# Designing a nanobody against a putative pre-16S rRNA nuclease

This site on a putative pre-16S rRNA nuclease from unclassified Flavobacteriales mixes aromatic and aliphatic side chains with charged groups and exposed backbone. A binder has to cover the greasy surface while leaving the polar groups either paired or open to water. The binding effects and structures described here are computed estimates and would need confirming by experiment.

Target sequence: MSKVIGIDYGKKRIGIAISDIDQKIAFPLITVENNKPIEILKKIIESEKVASIVVGVPINLDGSNTDATEMCFKFHLKLKKEFPKINHFVEDERLTSKLAKRFLNQSHKKKQRGNKKNVDKISASIILENFLIGLN

Starting nanobody (VHH): QVQLQESGGGLVQAGGSLRLSCAASGSIRRIYNVDWDRQAPGKQRELVATISRGGITFYADSVKGRFTISRDNAKNTVYLQMNSLKPEDTAVYYCNAVLKASGAPAPEYWGQGTQVTVSS

Co-folded model of the target and the binder:
């Protein structure tokens, strides 16, 4: 068994989540600035024995594309080119950022609720959790 | 065993329409993303369209507004409606799916392709 990476790809920042080796549980890992993201992912893939990457693809609640929809698909296709030996998936992200913000708002650590880096990596873990449910 | 079978190709005059189908068979638990690719003679294979599990679509610039990808989950089938066809659309069209199936060793599958020929 190998680990799965979940990605919440954004113009400025990338949220990254990772699974356990049995692909049962998703953990927020890190949020990074969107500057040479392939290099960061390459390091994680090599150190963590990653078998699959899932990229969240956002869409409006009515099913129409957002400004980010095409950007996320293009990143997914770039990852397929750069990492052809692992499996590549997309997952629906319609409410993922909303759910991540709700999770943070239920926290009693009020100063951390507005931190966009926390939202991004938690959104990535929700994307990954949805994917892992489909595997099992 | 999982198999993907394309159909619906053929010869059509420019300006015409065709509808391609990609039917998946086997013990399929879930189909994630499905792509339509095409390859013209002497050219590299290129992405035409993709559709996510939830129905989110993406198109190559060369086909936007003319082609529509859709899926019927009850039939495990993905369609490519091709309108306003041009001679430049002449190619073998392949479907590629990422899916989960009982007893399947790998998640990625390719069909054998269907020929589309658009005459002037």
């Amino acid at each position: 068994m190998s680990k799965v990476i979940g990605i919440d790809y954004g113009k400025k920042r990338i949220g990254i989540a990772i699974s356990d080796i049995d692909q049962k549980i998703a953990f927020p890992l890190i949020t990074v600035e969107n500057n040479k993201p392939i290099e960061i992912l390459k390091k994680i893939i090599e150190s963590e024995k990653v078998a699959s990457i899932v990229v969240g693809v956002p869409i409006n609640l009515d099913g129409s594309n957002t400004d980010a929809t095409e950007m996320c698909f293009k990143f997914h296709l770039k990852l397929k080119k750069e990492f052809p030996k692992i499996n590549h998936f997309v997952e629906d992200e319609r409410l993922t950022s909303k759910l991540a913000k709700r999770f943070l708002n239920q926290s009693h650590k009020k100063k951390q609720r507005g931190n966009k880096k926390n939202v991004d990596k938690i959104s990535a873990s929700i994307i990954l959790e949805n994917f892992l449910i489909g595997l099992n | 065993q999982v198999q993907l079978q394309e159909s619906g190709g053929g010869l059509v005059q420019a300006g015409g329409s065709l509808r391609l189908s990609c039917a998946a068979s086997g013990s399929i638990r879930r189909i994630y993303n499905v792509d339509w690719d095409r390859q013209a003679p002497g050219k590299q294979r290129e992405l035409v369209a993709t559709i996510s599990r939830g129905g989110i679509t993406f198109y190559a610039d060369s086909v936007k507004g003319r082609f529509t990808i859709s899926r019927d989950n009850a039939k495990n089938t993905v369609y490519l409606q091709m309108n306003s066809l041009k001679p430049e659309d002449t190619a073998v069209y392949y479907c590629n799916a990422v899916l989960k199936a009982s007893g399947a060793p790998a998640p990625e599958y390719w069909g054998q392709g269907t020929q589309v020929t658009v005459s002037s």

Numbering runs sequentially along each chain and follows no antibody scheme. In the starting model, binder L47, T50 and F58 cover the target helix bearing F73 and L77, while binder Y32, V98 and P107 gather around target F89. Salt bridges join binder D35, R53 and K64 to target K80, E91 and E70, respectively. Each mutant is made from the running best and compared with it.

## R29→S and G54→Q

Introducing R29→S and G54→Q into the binder lowers its predicted affinity. Beforehand, R29 in CDR1 only grazes target N136, and G54 in CDR2 has no lasting contact. The mutant cannot be placed reliably on the target, and the sparse old contacts do not explain the decline. The starting design remains the running best.

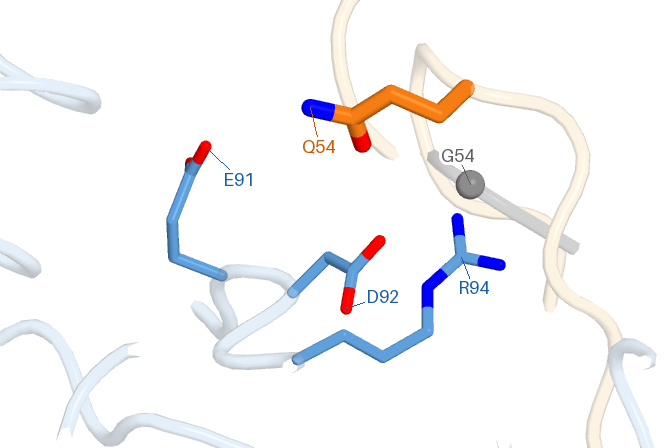
G54→Q is shown with target E91, D92 and R94, with the old side chain in gray, the new one in orange and target residues in blue. The close-ups each come from a single predicted structure, whose polar contacts are dashed; the text follows the consensus of the predictions, so the two can differ.

## R53→G

For R53→G, the predicted call is much weaker binding. R53 in CDR2 forms a salt bridge with target E91, and glycine removes both its charge and its reach. No dependable bound arrangement emerges. The lost ion pair is a likely cause, although added loop flexibility could contribute. R53 stays.

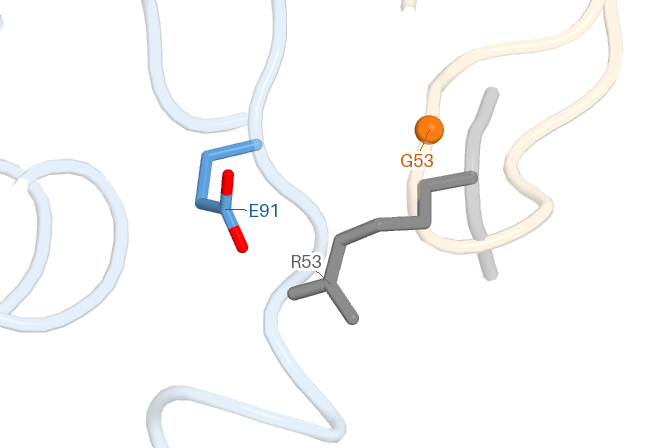
R53→G is shown with target E91.

## S52→N and P107→V

S52→N with P107→V appears strongly detrimental to modelled binding. Binder S52 in CDR2 makes glancing contact with target V90, while P107 in CDR3 rests against target N87 and F89. The mutant's placement is uncertain. Valine may loosen a loop that proline restrains, or asparagine may crowd the interface, but the effects cannot be separated. Neither change is kept.

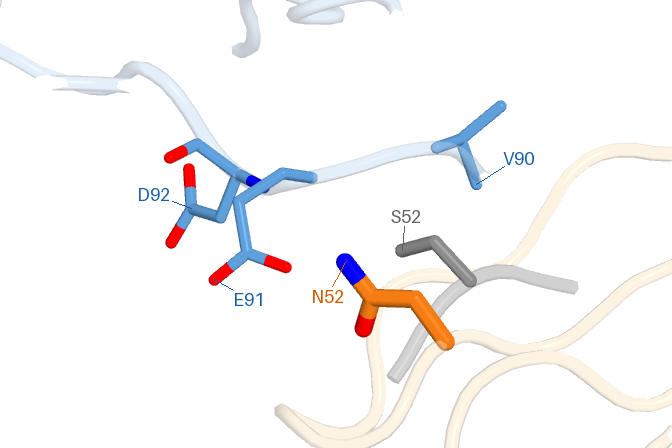
Binder S52→N is shown with target V90, E91 and D92.

## N33→D and A106→R

Together, N33→D and A106→R seem to help predicted binding greatly. In CDR1, N33 lies against target V90 and hydrogen-bonds to its backbone. D33 keeps a bond to that backbone and now lies against target F89. Position 106 in CDR3 has no persistent contact as either alanine or arginine.

The whole binder also shifts. Its R53 gains hydrogen bonds to the backbone of target F131 and G134, and its L47 reaches target F73. Binder R30, Y32 and I56 lose their packing against target G134, F131 and I59, respectively. The benefit may come from this reseating, and neither change can claim it alone. Both enter the running best.

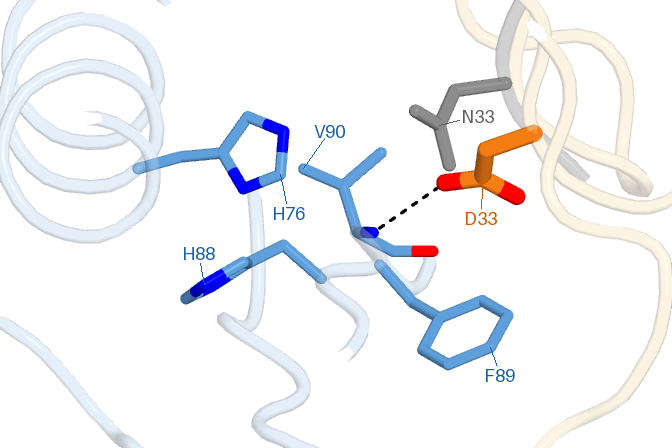
N33→D is shown with target H76, H88, F89 and V90.

## D33→G and T57→Y

Introducing D33→G and T57→Y sharply decreases computed affinity. Glycine removes the side chain from a position that meets target F89 and the V90 backbone. Tyrosine adds a large ring in CDR2, where T57 only brushes target N65. Either lost contact or crowding is plausible, but there is no trustworthy model of the complex to decide between them. The running best is unchanged.

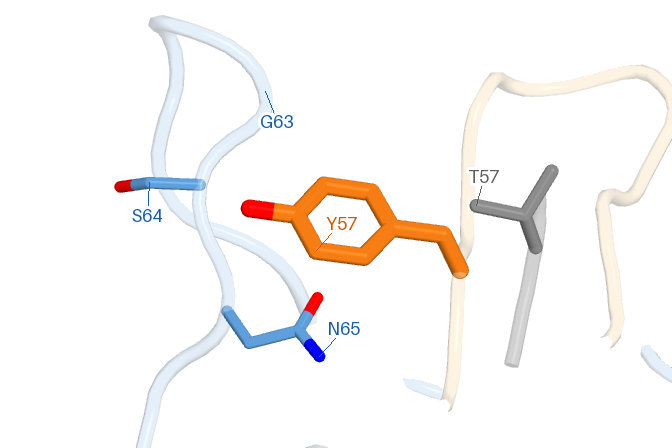
T57→Y is shown with target G63, S64 and N65.

## Y32→Q and A101→V

The prediction for Y32→Q with A101→V is a large reduction in binding. Y32 in CDR1 sits against target F89. A101 in CDR3 touches target L135 and forms a backbone hydrogen bond with target S52. The mutant finds no convincing fit, perhaps because glutamine gives up an aromatic contact or because branched valine needs more room than alanine. Both changes are dropped.

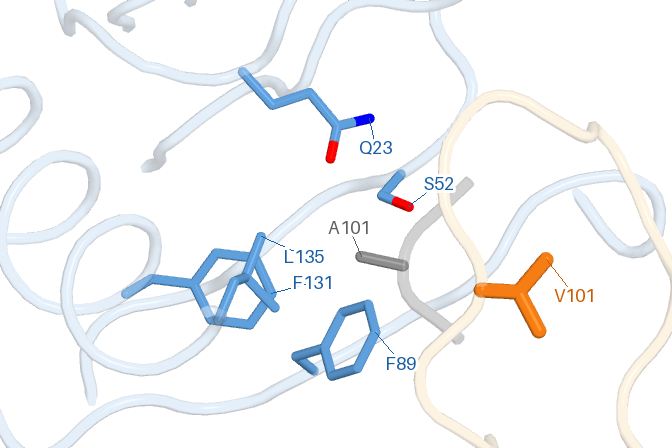
A101→V is shown with the mutant laid onto the earlier design's pose, among target Q23, S52, F89, F131 and L135.

## Y32→V and R53→K

Y32→V with R53→K appears highly detrimental to predicted binding. In the running best, binder Y32 contacts target F89, while binder R53 pairs with target E91 and bonds to the backbone of F131 and G134. The mutant's contacts cannot be assigned with confidence. Lysine preserves the charge but lacks arginine's broad array of hydrogen-bond donors, which may matter, as may the loss of the tyrosine ring. Neither change carries forward.

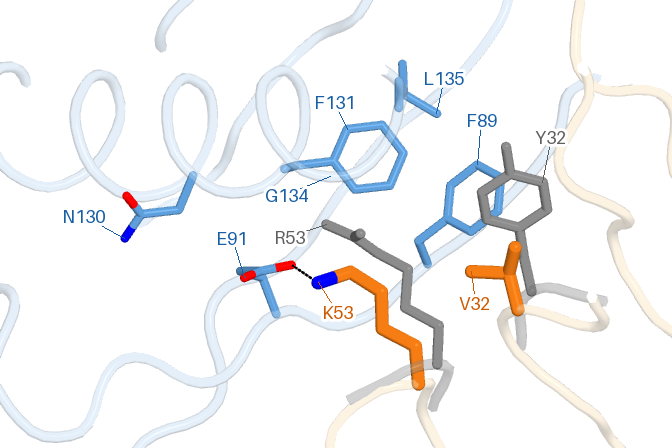
R53→K and Y32→V are shown with target F89, E91, F131, G134 and L135.

## I56→L and F58→Y

According to the prediction, I56→L with F58→Y seems to help binding. Both sit in CDR2. I56 contacts target V57 and D92, and L56 extends that coverage to target I59 and V90. F58 contacts target F73, and Y58 also reaches target L77, although binder L47 loses its contact with F73.

Leucine branches farther from the backbone than isoleucine, and tyrosine retains an aromatic ring, so the pair plausibly fits this largely hydrophobic patch more closely. Both changes join the running best.

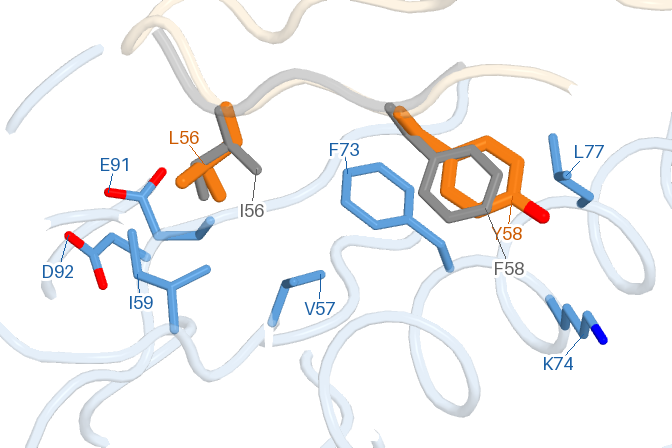
I56→L and F58→Y are shown with target V57, I59, F73, L77 and D92.

## L99→I and P105→G

Introducing L99→I and P105→G into CDR3 greatly decreases expected affinity. Position 99 has no stable target contact before or after. P105 lies across target K85, I86 and N87, and glycine loses all of this.

Binder A101 also lets go of target S52 and L135, and binder G103 loses its backbone bond to target N87. New contacts from binder Y32 to target L135, and from binder R106 to target N87 and L135, do not compensate. The pattern suggests a rearranged CDR3, to which either change could contribute. The running best stands.

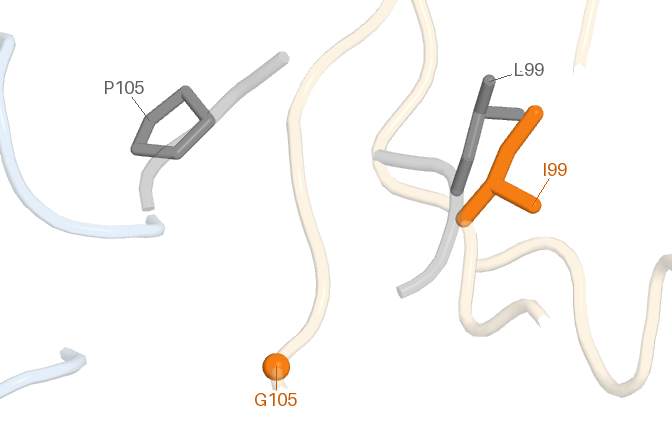
P105→G and L99→I are shown with the earlier binder laid onto the new pose and no target residue near enough to draw.

## R30→S and D33→N

For R30→S with D33→N, the computed call is greatly reduced binding. R30 in CDR1 now hydrogen-bonds to the backbone of target G134, and D33 engages target F89 and the V90 backbone. The mutant has no well-defined binding mode. Serine may be too short for the first interaction, while restoring asparagine removes a charge that may influence how the binder sits. Neither change is retained.

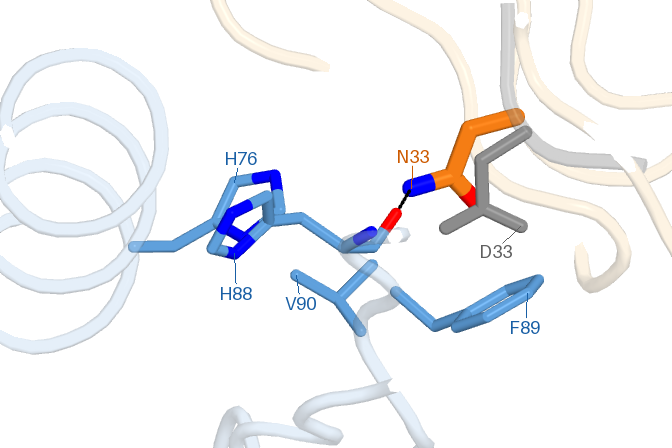
D33→N is shown with target H76, H88, F89 and V90.

## R30→K and D33→N

R30→K with D33→N appears very detrimental to computed binding. The same contacts with target G134, F89 and V90 are at stake, and again no reliable complex forms in the model. Keeping a positive charge at binder position 30 is not enough in this combination. That does not single out D33→N, since both mutants carrying it also lose the arginine. R30 and D33 remain.

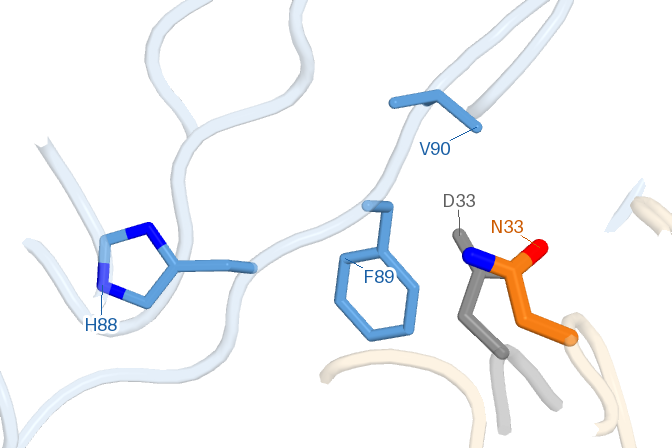
D33→N is shown with target H88, F89 and V90.

## L56→I and G103→N

Paired, L56→I and G103→N seem to hurt predicted binding badly. Isoleucine keeps contact with target I59 and D92 but gives up V57 and V90. In CDR3, G103 has a backbone hydrogen bond to target N87, whereas N103 makes no lasting contact.

Binder Y58 trades target L77 for E70, and hydrogen bonds from binder R53 to target G134 and binder A101 to target S52 disappear. Poorer packing and the loss of a backbone shape accessible to glycine are both possible causes. The running best stays as it is.

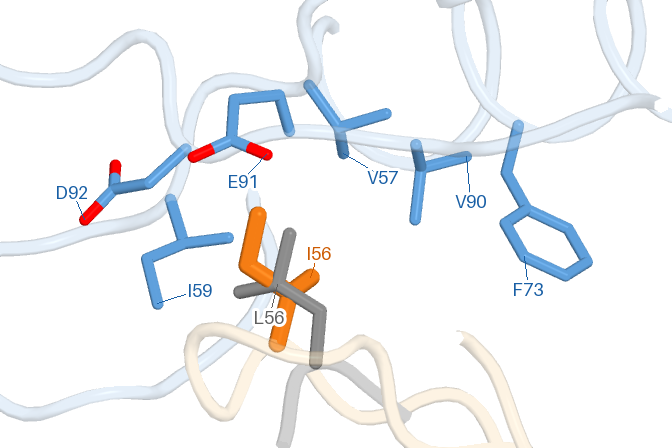
L56→I is shown with target V57, I59, F73, V90 and D92.

## L56→I and A104→G

Introducing L56→I and A104→G lowers modelled affinity by a wide margin. Here isoleucine retains target V57, I59 and D92 but again misses V90. A104 in CDR3 only skims target K85 and N87, and glycine loses even that.

Binder V98 releases target N87, and binder A101 releases target S52 and L135, while binder Y32 and T57 gain hydrogen bonds to target L135 and N65, respectively. The repeated loss of V90 hints that leucine fits better, though both mutants also disturb CDR3. Neither change is kept.

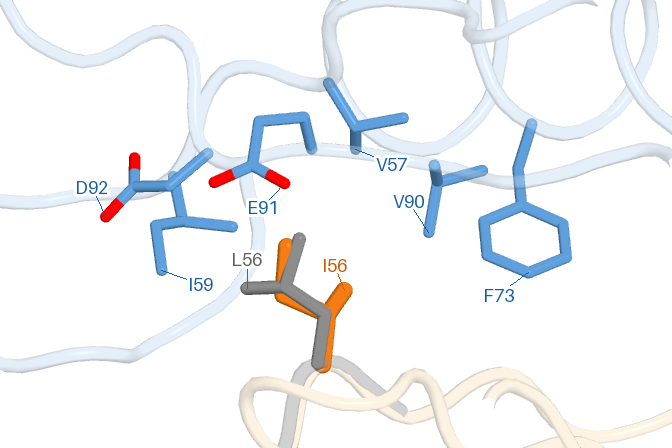
L56→I is shown among target V57, I59, V90, E91 and D92.

## R30→L

R30→L draws a prediction of far weaker binding. Arginine hydrogen-bonds to the backbone of target G134, which leucine only grazes. Farther away, binder A101 loses target S52 and L135, and binder G103 loses its bond to target N87. This isolated change suggests that a long hydrogen-bond donor in CDR1 helps keep CDR3 seated too. The running best keeps R30.

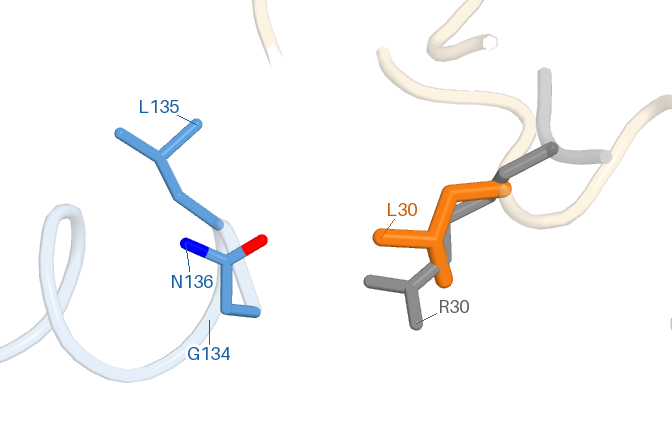
R30→L is shown with target G134, L135 and N136.

## Y58→W and A101→D

Y58→W with A101→D appears severely detrimental to predicted binding. Tryptophan preserves the contacts with target F73 and L77 and adds a hydrogen bond to target E70. Aspartate loses alanine's contacts with target S52 and L135.

Binder G103 loses its bond to target N87 and binder P105 leaves target K85 and I86, although binder Y32 gains a bond to the target L135 backbone. A carboxylate beside hydrophobic L135 looks the likelier problem, but tryptophan is not tested alone. Both changes are set aside.

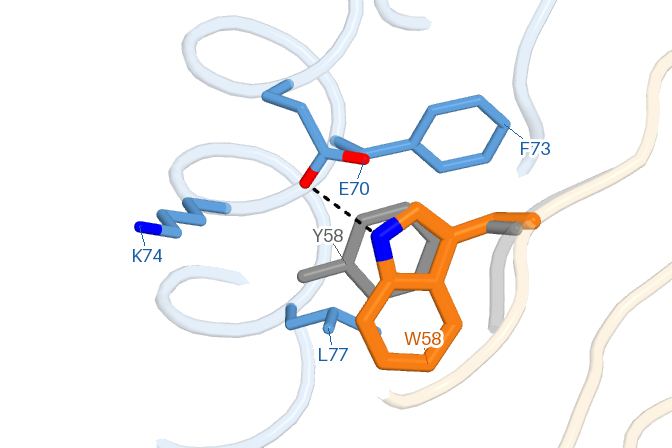
Y58→W is shown with target E70, F73, K74 and L77.

## S102→F and A104→R

S102→F and A104→R together seem to matter little for computed binding. In CDR3, S102 lightly touches target M1, Q23 and N87, while F102 settles against target V4, Q23 and L135. Position 104 stays in marginal contact with target K85 and N87. The added packing brings no clear net gain, for reasons the contacts do not reveal. The running best is unchanged.

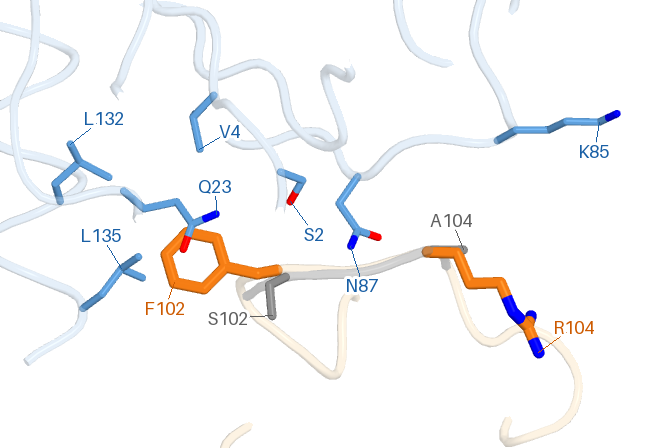
S102→F and A104→R are shown with target V4, Q23, K85, N87 and L135.

## G54→Q

Introducing G54→Q alone increases the binder's predicted affinity. Where glycine has no lasting contact, glutamine hydrogen-bonds to target E91 and the backbone of target D92. Its long, neutral amide plausibly suits this acidic stretch by supplying donors without charge repulsion. Binder Y58 also gains contact with target E70, while the bonds from binder R53 to target G134 and binder A101 to target S52 are lost.

The change is carried forward. Its poorer showing alongside R29→S may reflect that partner change or the earlier binder background.

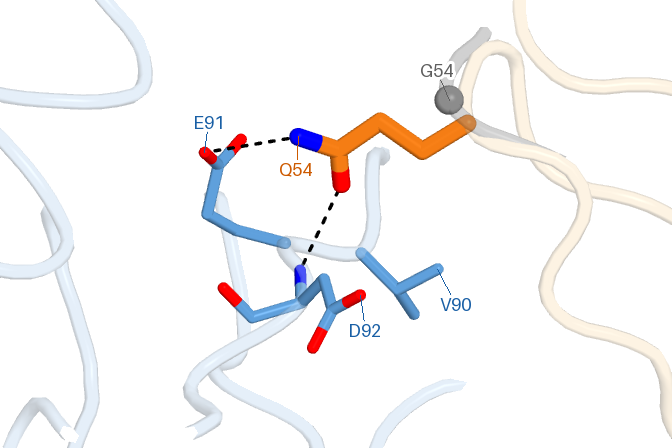
G54→Q is shown with target V90, E91 and D92.

## The final design

The overall best carries N33→D, G54→Q, I56→L, F58→Y and A106→R. It is predicted to bind far better than the starting nanobody, and its interface is modelled with confidence.

Final sequence: QVQLQESGGGLVQAGGSLRLSCAASGSIRRIYDVDWDRQAPGKQRELVATISRQGLTYYADSVKGRFTISRDNAKNTVYLQMNSLKPEDTAVYYCNAVLKASGAPRPEYWGQGTQVTVSS

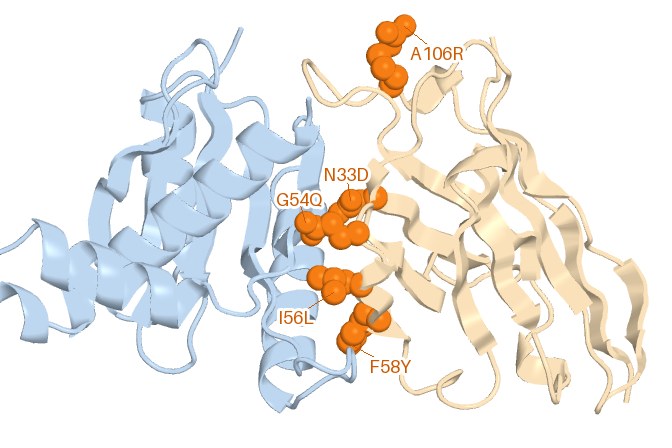
The whole final complex is shown with the target in pale blue, the binder in pale orange and side chains that differ from the start as orange spheres.

## What this target wants from a binder

The predictions favor a CDR2 that combines hydrogen-bond donors with hydrophobic coverage. Arginine at binder position 53 and glutamine at 54 serve the target E91–D92 stretch, and each is supported by an isolated change. Leucine at 56 and tyrosine at 58 are favored as a pair over target V57, I59, F73 and L77.

In CDR1, the models prefer arginine to leucine at position 30, and they place aromatic Y32 and D33 against target F89. D33 is favored together with binder R106, with their separate contributions unresolved. In CDR3, the preferred pattern is small A101 beside target L135, G103 bonding to target N87, and rigid P105 along target K85 to N87. Salt bridges from binder D35 to target K80 and binder K64 to target E70 appear in both the starting and final models but are untested.

The predictions argue against stripping the donor side chains from binder positions 30 and 53. More tentatively, because the evidence comes from paired changes, they disfavor substituting lysine for those arginines, losing the ring at 32, adding bulk or charge at 101, and replacing the glycine at 103 or the prolines of CDR3.